# Designing an antibody Fv against a HicB family antitoxin

A lone tryptophan, set in an alanine-rich helix, marks the binding site on this type II toxin-antitoxin system HicB family antitoxin from uncultured Slackia sp. The site also takes in a proline-containing loop, neighbouring strands and several acidic side chains.

Target sequence: MGKYIYDAVLTPEEEGGYSVDVPALPGCFTCGDDYRDAVFMAADAMKTWIAAALADGRALPPYERAEAPEGCERVSVFVEALED

Starting Fv: VH: EVQLVESGGGLVQPGGSLRLSCATSGYLSDHATIHWVRQAPGKGLEWVASIRLYTGRTNYNQRFKGRFTISLDKSKRTAYLQMNSLRAEDTAVYYCASYLFYDFDYWGQGTLVTVSS VL: DIQMTQSPSSLSASVGDRVTITCRASQSVTYYGNNYLHWYQQKPGKAPKVLISYNGRLASGVPSRFSGSGSGTDFTLTISSLQPEDFATYYCQHQTFSPWTFGQGTKVEIK

Predicted complex (target, then binder):
């Protein structure tokens, strides 16, 4: 089990809920029905993304503090993922 | 063994309607989106619409908004493309594809829609 | 909308040739050092399949003769030594603002 932390940026959607972006992990996108759900989905998406990258033999990006645009939430998300 | 299978294509007159289906089997991540991409005969690829599997939120190429509607029936594991007010220029092969993180990782084989008199 | 323009529209080449295909975006598709640009191969009668993600990640099973280079608005797909199975149409696609768009395609014909 490896231990990882990255920042997610949660963007409120007009009809409620959030879209989720993890800037340090290219293409790590997801969504949630509310804030707590979006944070859970961010963690699960990061875990899935990391597992796929490790299975491909790719090095993981370093942690970088994300810049959240006005109106968005930045949250640091901790995950544990199986190393290949 | 994710598979996407399109159906519902066929011949339709201008002004008519069709509903395309994209049946999915195998495991698709909740983080994935399902997309419709079309290709007119002898032409390139054109993105039509997408739907998030987890929330059901949709996104449209504005060229088609108002005429085309993407939807999802989670219980049937099937996405749909409802096409109304069809025109000759809508004649194309319609692909459904899944998108997770990097690219369109799974594609169906497409269903042909022909709009002519 | 971001327009994706490929060049050339078609080409003919021999087995063993080095082939380059260019893709120009109407505005930058590079963010945080990542190129949100993908390359697809499509053979006649088949669905497209991904070759390269983020202009650098080879998809599973794609041979190393395929490579992507460039950033910002100008990108290149290179086939270092063309093989008979590389006869196909190639598309670039951006993954930034909606709508996601494809280039018009480049048809590669093998002599």
């Amino acid at each position: 089990m490896g231990k990882y932390i990255y920042d997610a940026v949660l963007t409120p959607e007009e009809e409620g809920g959030y879209s989720v972006d993890v800037p340090a992990l290219p293409g790590c996108f997801t969504c949630g029905d509310d804030y707590r759900d979006a944070v859970f989905m961010a963690a699960d998406a990061m875990k899935t993304w990391i597992a796929a990258a490790l299975a491909d033999g790719r090095a993981l990006p370093p942690y970088e503090r994300a810049e959240a645009p006005e109106g968005c939430e930045r949250v640091s998300v901790f995950v544990e993922a199986l190393e290949d | 063994e994710v598979q996407l299978v399109e159906s519902g294509g066929g011949l339709v007159q201008p002004g008519g309607s069709l509903r395309l289906s994209c049946a999915t089997s195998g495991y698709l991540s909740d983080h994935a989106t399902i997309h419709w991409v079309r290709q007119a005969p002898g032409k390139g690829l054109e993105w039509v619409a997408s739907i998030r599997l987890y929330t059901g939120r949709t996104n449209y190429n504005q060229r088609f908004k108002g005429r085309f509607t993407i939807s999802l029936d989670k219980s049937k594991r099937t996405a749909y493309l409802q096409m109304n007010s069809l025109r000759a220029e809508d004649t194309a092969v319609y692909y459904c594809a899944s998108y997770l993180f990097y690219d369109f990782d799974y594609w169906g084989q497409g269903t042909l829609v022909t709009v002519s008199s | 909308d971001i327009q994706m323009t490929q060049s050339p529209s078609s080409l003919s080449a021999s087995v063993g040739d080095r082939v380059t295909i260019t893709c120009r975006a109407s505005q930058s598709v590079t963010y945080y050092g990542n190129n949100y640009l993908h390359w697809y191969q499509q053979k006649p009668g088949k669905a497209p399949k991904v070759l390269i993600s983020y202009n650098g990640r080879l998809a599973s099973g794609v041979p190393s003769r395929f490579s992507g280079s460039g950033s910002g608005t100008d990108f290149t797909l290179t086939i270092s030594s063309l093989q008979p199975e590389d006869f196909a149409t190639y598309y670039c696609q951006h993954q930034t603002f909606s709508p996601w768009t494809f280039g018009q395609g480049t048809k590669v014909e093998i002599k």

All structures and changes in binding here are computed predictions, not measurements. Numbering runs sequentially along each chain, and residues without a heavy-chain or light-chain label belong to the target. Each variant is built on the baseline, the best design so far.

## Variant 1

Heavy-chain Phe101→Ala is paired with light-chain Tyr36→Leu. The phenylalanine, in CDR-H3, lies against Gly27, Cys28, Ala45, Thr48 and Trp49, while the CDR-L1 tyrosine grazes Pro26, Gly27 and Phe29. Predicted affinity stands far below the baseline's. No reliable binding pose emerges. Losing the well-packed phenyl ring is a plausible cause, though neither replacement is isolated.

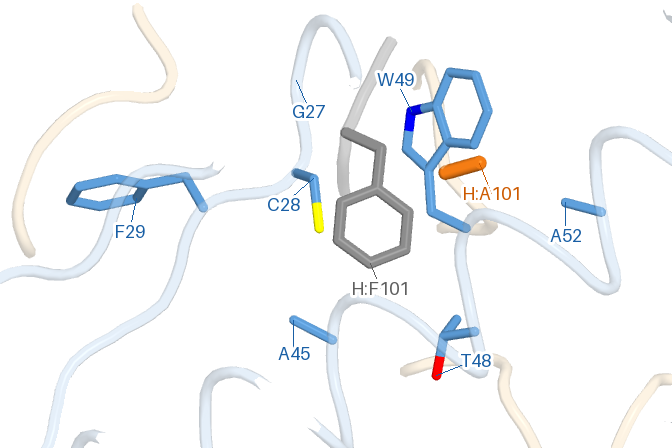
Heavy-chain Phe101→Ala, with the old side chain gray, the new one orange, and target residues including Ala45, Thr48 and Trp49 blue. The close-ups each come from a single predicted structure, whose polar contacts are dashed; only those that persist from model to model count as bonds in the text.

## Variant 2

Light-chain Arg57→Trp replaces a CDR-L2 arginine that forms a salt bridge with Asp56 but sits near the like-charged Arg58. The interface is predicted to become stronger, and the replacement is kept.

The indole rests against Trp49 and Arg58, and light-chain Tyr31, Tyr32 and Tyr36 gain hydrogen bonds. Added packing and relief from repulsion probably outweigh the lost salt bridge.

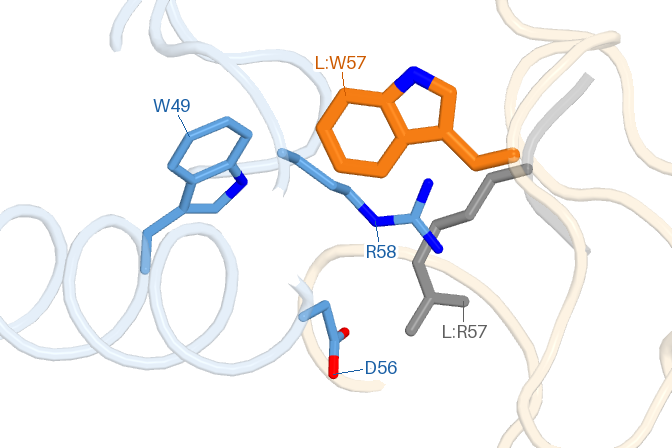
Light-chain Arg57→Trp beside target Trp49, Asp56 and Arg58.

## Variant 3

Light-chain Tyr31→Leu and Asn34→Leu alter CDR-L1, where the tyrosine hydrogen-bonds to Asp21 and touches Pro23, and the asparagine meets Pro26. We'd expect weaker binding than the baseline's. Light-chain Leu34 still meets Pro26, but light-chain Leu31 finds no stable contact, and two neighbouring tyrosines lose hydrogen bonds to the target backbone. The Asp21 bond may help position the whole loop.

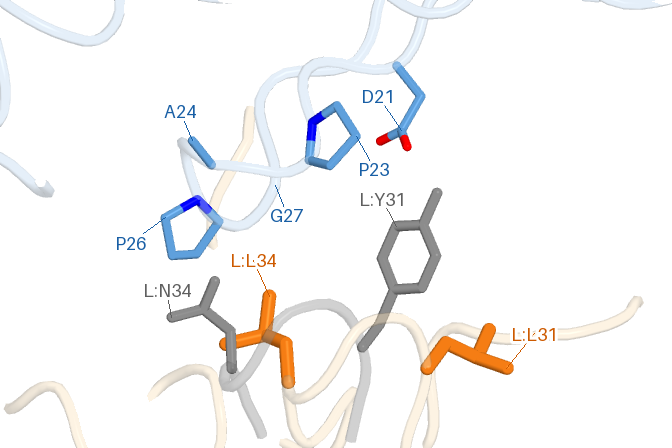
Light-chain Tyr31→Leu and Asn34→Leu near target Asp21, Pro23 and Pro26.

## Variant 4

Light-chain Asn34→Asp and Tyr36→Val change two residues touching Pro26. The tyrosine also contacts Phe29 and hydrogen-bonds to the Gly27 backbone. Essentially no change in binding is predicted, so the baseline stays. The aspartate keeps Pro26, while the valine disengages. New contacts from light-chain Tyr31 and heavy-chain Tyr102 may compensate.

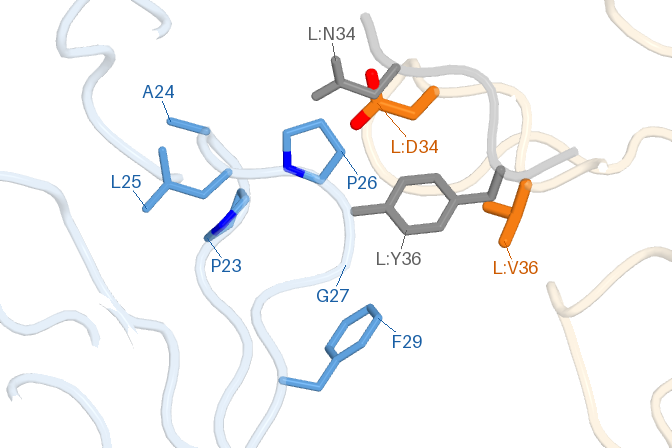
Light-chain Asn34→Asp and Tyr36→Val near target Pro26, Gly27 and Phe29.

## Variant 5

Heavy-chain Tyr102→Phe removes the hydroxyl from a CDR-H3 residue that contacts Trp49 and Ala52 and hydrogen-bonds to the Ala53 backbone. Modelled affinity stands above the baseline's, and the replacement carries forward. Phenylalanine lies against all three residues. This nonpolar helix face probably suits a plain ring, since a hydroxyl must shed water to bind.

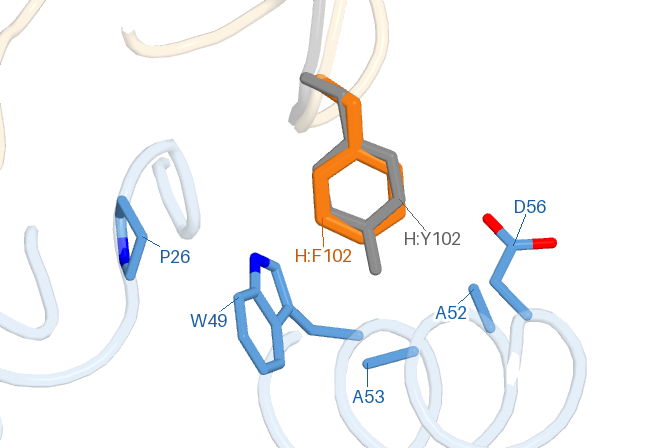
Heavy-chain Tyr102→Phe beside target Trp49, Ala52 and Ala53.

## Variant 6

Heavy-chain His31→Trp comes with light-chain Tyr32→Asp. The CDR-H1 histidine hydrogen-bonds to Thr30 and Asp44 and fits against Met41 and Ala45. The tyrosine touches Pro23, Glu64 and Ala66 and bonds to the Glu67 backbone.

The interface is predicted to become much weaker. With no dependable pose, contacts cannot say why, though tryptophan may be too bulky for the histidine's polar niche.

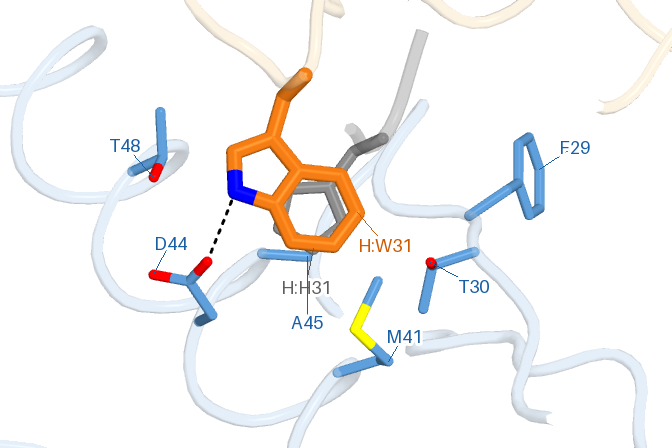
Heavy-chain His31→Trp among target Thr30, Met41 and Asp44.

## Variant 7

Heavy-chain Asp30→Ile and Arg52→Trp replace a CDR-H1 aspartate that only brushes Met41 and a CDR-H2 arginine lying on Thr30 and Cys31. We'd expect stronger binding, and both join the baseline.

Isoleucine settles against Met41, and tryptophan covers Phe29 as well as Thr30 and Cys31, although heavy-chain Arg57 loses its Glu13 salt bridge. Trading charges for hydrophobic surface likely suits this patch, but the two contributions cannot be separated.

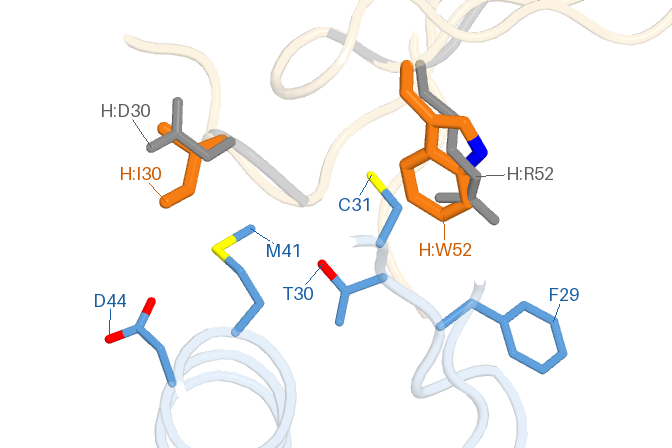
Heavy-chain Asp30→Ile and Arg52→Trp with target Phe29, Thr30, Cys31 and Met41.

## Variant 8

Heavy-chain Phe101→Arg and light-chain Tyr31→Trp change the ring seated among Cys28, Ala45, Thr48 and Trp49 and the tyrosine bonded to Asp21. The predicted change in binding is a large decrease. Arginine retains only Trp49, and tryptophan merely skims Pro69. A charge in a largely nonpolar pocket and the lost Asp21 bond probably both hurt.

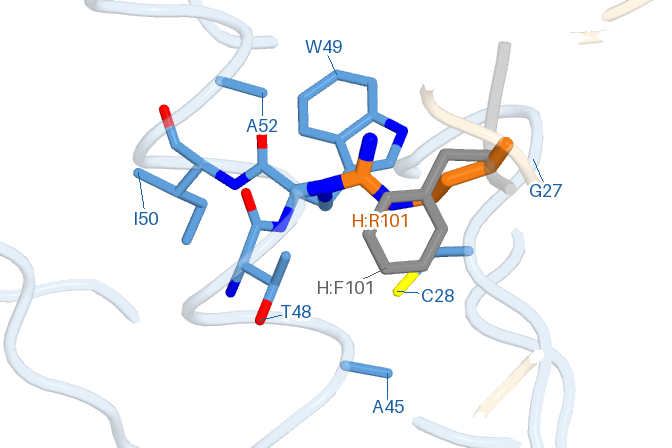
Heavy-chain Phe101→Arg near target Cys28, Ala45 and Trp49.

## Variant 9

Heavy-chain Phe101→Tyr adds a hydroxyl in that same pocket, while light-chain Tyr32→Trp replaces the ring on Pro23, Glu64 and Ala66. Computed affinity stands about level with the baseline's, and neither is kept.

The new tyrosine preserves the packing and hydrogen-bonds to Thr48 and the Ala45 backbone. The tryptophan touches Glu67 but lacks the old bond to its backbone, so gains and losses may cancel.

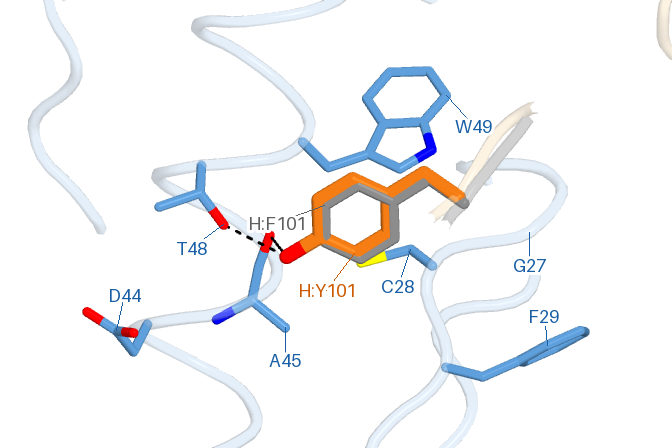
Heavy-chain Phe101→Tyr near target Ala45, Thr48 and Trp49.

## Variant 10

Heavy-chain Trp52→Glu and light-chain Tyr36→His replace the indole spanning Phe29 to Cys31 and the tyrosine engaging Pro26, Gly27 and Phe29. The interface is predicted to weaken. Glutamate reaches only Cys31, and histidine makes only glancing contact. Both withdraw from Phe29, suggesting that it benefits from nonpolar cover.

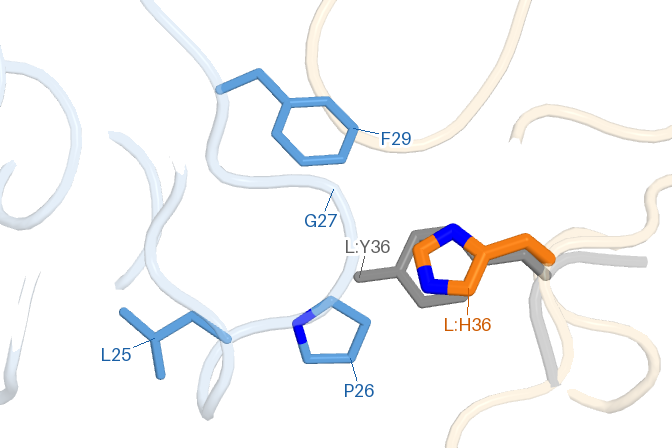
Light-chain Tyr36→His beside target Pro26, Gly27 and Phe29.

## Variant 11

Heavy-chain Ile30→Phe and light-chain Tyr36→Trp enlarge the side chains resting on Met41 and on Pro26 and Phe29, respectively. We'd expect far weaker binding than the baseline's. Phenylalanine hardly reaches Met41, tryptophan packs without the Gly27 hydrogen bond, and light-chain Tyr31 loses Asp21 and Pro23. The extra bulk may displace CDR-L1.

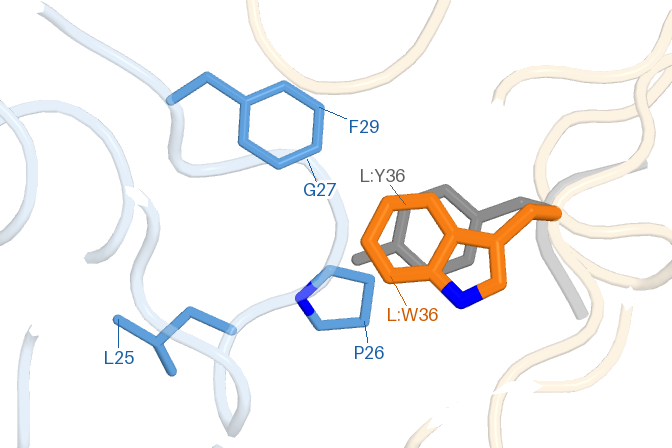
Light-chain Tyr36→Trp beside target Pro26, Gly27 and Phe29.

## Variant 12

Light-chain Phe97→Trp alters a CDR-L3 residue with no lasting target contact. No appreciable change in binding is computed, and the baseline stays. Tryptophan makes no stable contact either, which likely explains the indifference.

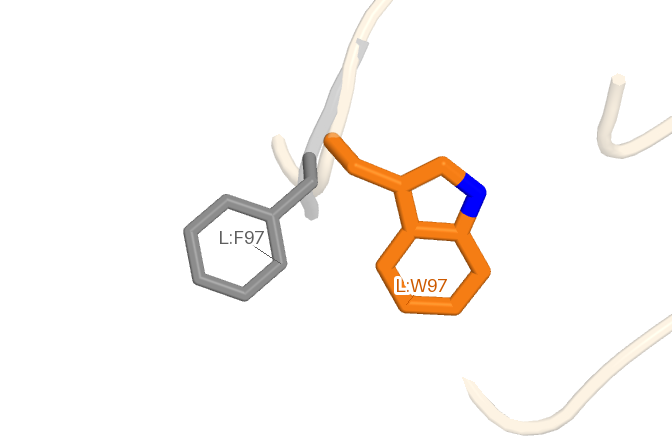
Light-chain Phe97→Trp, with no target residue near enough to draw.

## Variant 13

Heavy-chain Thr33→Ser removes a methyl group from a CDR-H1 residue that does not consistently touch the target. Predicted affinity falls below the baseline's. Serine is equally detached, so contacts do not explain the drop. The threonine might support the loop's shape.

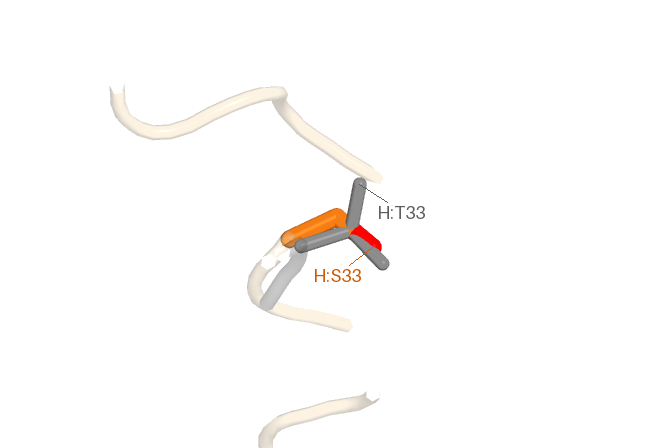
Heavy-chain Thr33→Ser, with no target residue close enough to show.

## Variant 14

Heavy-chain Thr55→Gly and Phe101→Ile replace a CDR-H2 threonine on Cys31 and Gly32 and the ring between Cys28 and the helix. The modelled interface becomes much weaker. Glycine loses contact, and isoleucine keeps Thr48 and Trp49 but misses Cys28 and Ala45. Filling this pocket seems to take a ring's reach as well as hydrophobicity, although the glycine may share the blame.

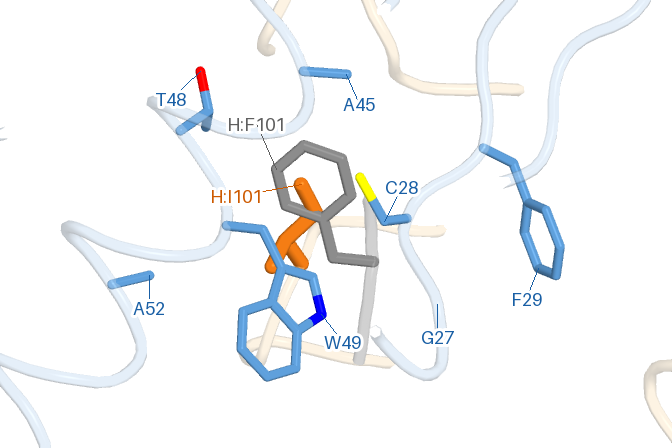
Heavy-chain Phe101→Ile among target Cys28, Ala45, Thr48 and Trp49.

## Variant 15

Light-chain Tyr32→Asp, this time alone, removes the side chain that touches Pro23, Glu64 and Ala66 and bonds to the Glu67 backbone. We'd expect weaker binding. Aspartate just grazes Pro23, and light-chain Tyr31 and Tyr36 lose their hydrogen bonds. A short acid probably fits poorly beside two glutamates.

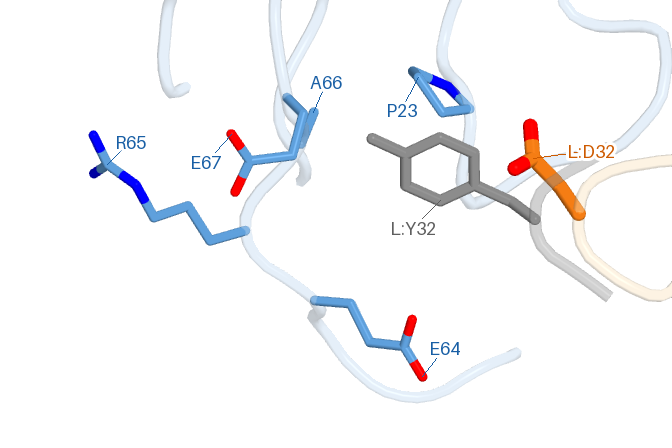
Light-chain Tyr32→Asp near target Pro23, Glu64 and Glu67.

## Variant 16

Heavy-chain Arg57→Ile accompanies light-chain Gln95→Asn. The CDR-H2 arginine contacts Glu13 and hydrogen-bonds to the Gly16 backbone, while the CDR-L3 glutamine brushes Gly27 and Phe29. The predicted change in binding is an increase, and both are kept.

Isoleucine lies against Glu13, Gly17 and Tyr18, heavy-chain Thr58 gains hydrogen bonds to Glu15, and heavy-chain Thr55 reaches Asp33. The asparagine stays peripheral. A closer CDR-H2 fit may be responsible, though neither replacement is tested alone.

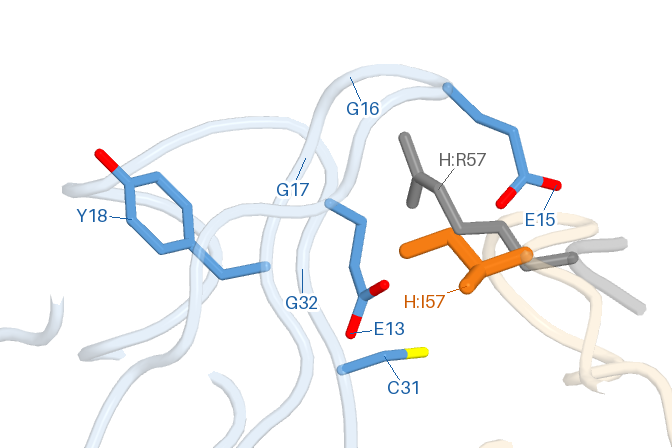
Heavy-chain Arg57→Ile beside target Glu13, Glu15, Gly17 and Tyr18.

## Variant 17

Heavy-chain Tyr54→Trp changes a CDR-H2 ring that contacts Cys31, Gly32, Asp37 and Met41 and hydrogen-bonds to Asp37. Predicted affinity stands roughly level with the baseline's, so tyrosine stays. Tryptophan retains Cys31, Met41 and the Asp37 bond, which apparently suffices.

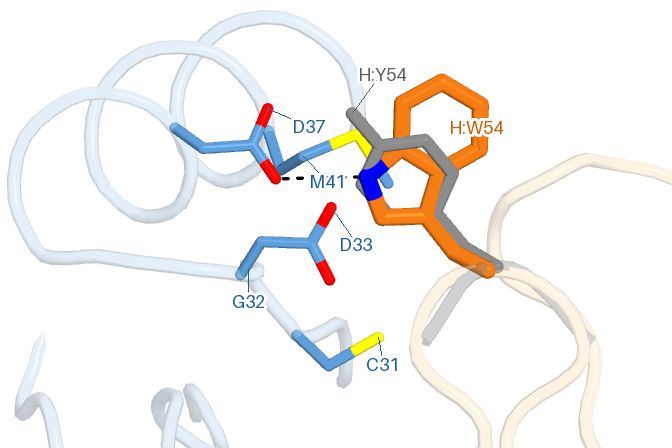
Heavy-chain Tyr54→Trp near target Cys31, Asp37 and Met41.

## Variant 18

Heavy-chain Ile57→Phe and Phe102→Pro replace the isoleucine on Glu13, Gly17 and Tyr18 and the ring on Trp49 and Ala52. The interface is predicted to become weaker. The new phenylalanine adds Glu15, but proline disengages, and heavy-chain Phe101 slips from Cys28 and Ala45 toward Pro26 and Gly27. Proline may distort CDR-H3.

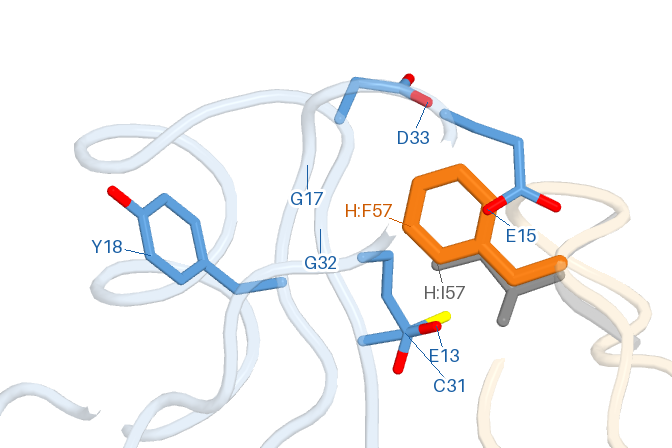
Heavy-chain Ile57→Phe beside target Glu13, Glu15 and Tyr18.

## What the target wants

Variant 16 is the best design, with predicted binding far stronger than the starting Fv's. It carries heavy-chain Asp30→Ile, Arg52→Trp, Arg57→Ile and Tyr102→Phe, plus light-chain Arg57→Trp and Gln95→Asn.

Final Fv: VH: EVQLVESGGGLVQPGGSLRLSCATSGYLSIHATIHWVRQAPGKGLEWVASIWLYTGITNYNQRFKGRFTISLDKSKRTAYLQMNSLRAEDTAVYYCASYLFFDFDYWGQGTLVTVSS VL: DIQMTQSPSSLSASVGDRVTITCRASQSVTYYGNNYLHWYQQKPGKAPKVLISYNGWLASGVPSRFSGSGSGTDFTLTISSLQPEDFATYYCQHNTFSPWTFGQGTKVEIK

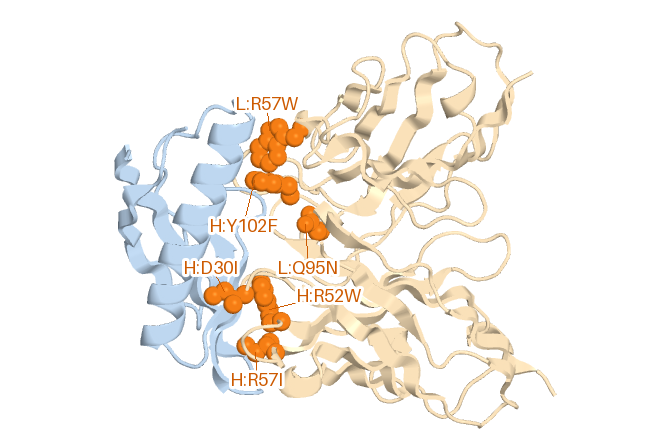
The final complex, with the target pale blue, the binder pale orange and side chains that differ from the start as orange spheres.

The predictions favor aromatic rings around Trp49, supplied by heavy-chain Phe101 and Phe102 and light-chain Trp57. They also favor nonpolar side chains over charged ones where heavy-chain Ile30 meets Met41, heavy-chain Trp52 covers Phe29, and heavy-chain Ile57 approaches Tyr18.

The favored designs keep hydrogen bonds from heavy-chain His31 to Thr30 and Asp44, heavy-chain Tyr54 to Asp37, light-chain Tyr31 to Asp21, and light-chain Tyr32 to the Glu67 backbone.

Single replacements argue against aspartate at light-chain 32 and serine at heavy-chain 33. Paired replacements argue, less certainly, against non-aromatic residues at heavy-chain 101, proline at heavy-chain 102, and larger rings at heavy-chain 30 and 31 or light-chain 31 and 36.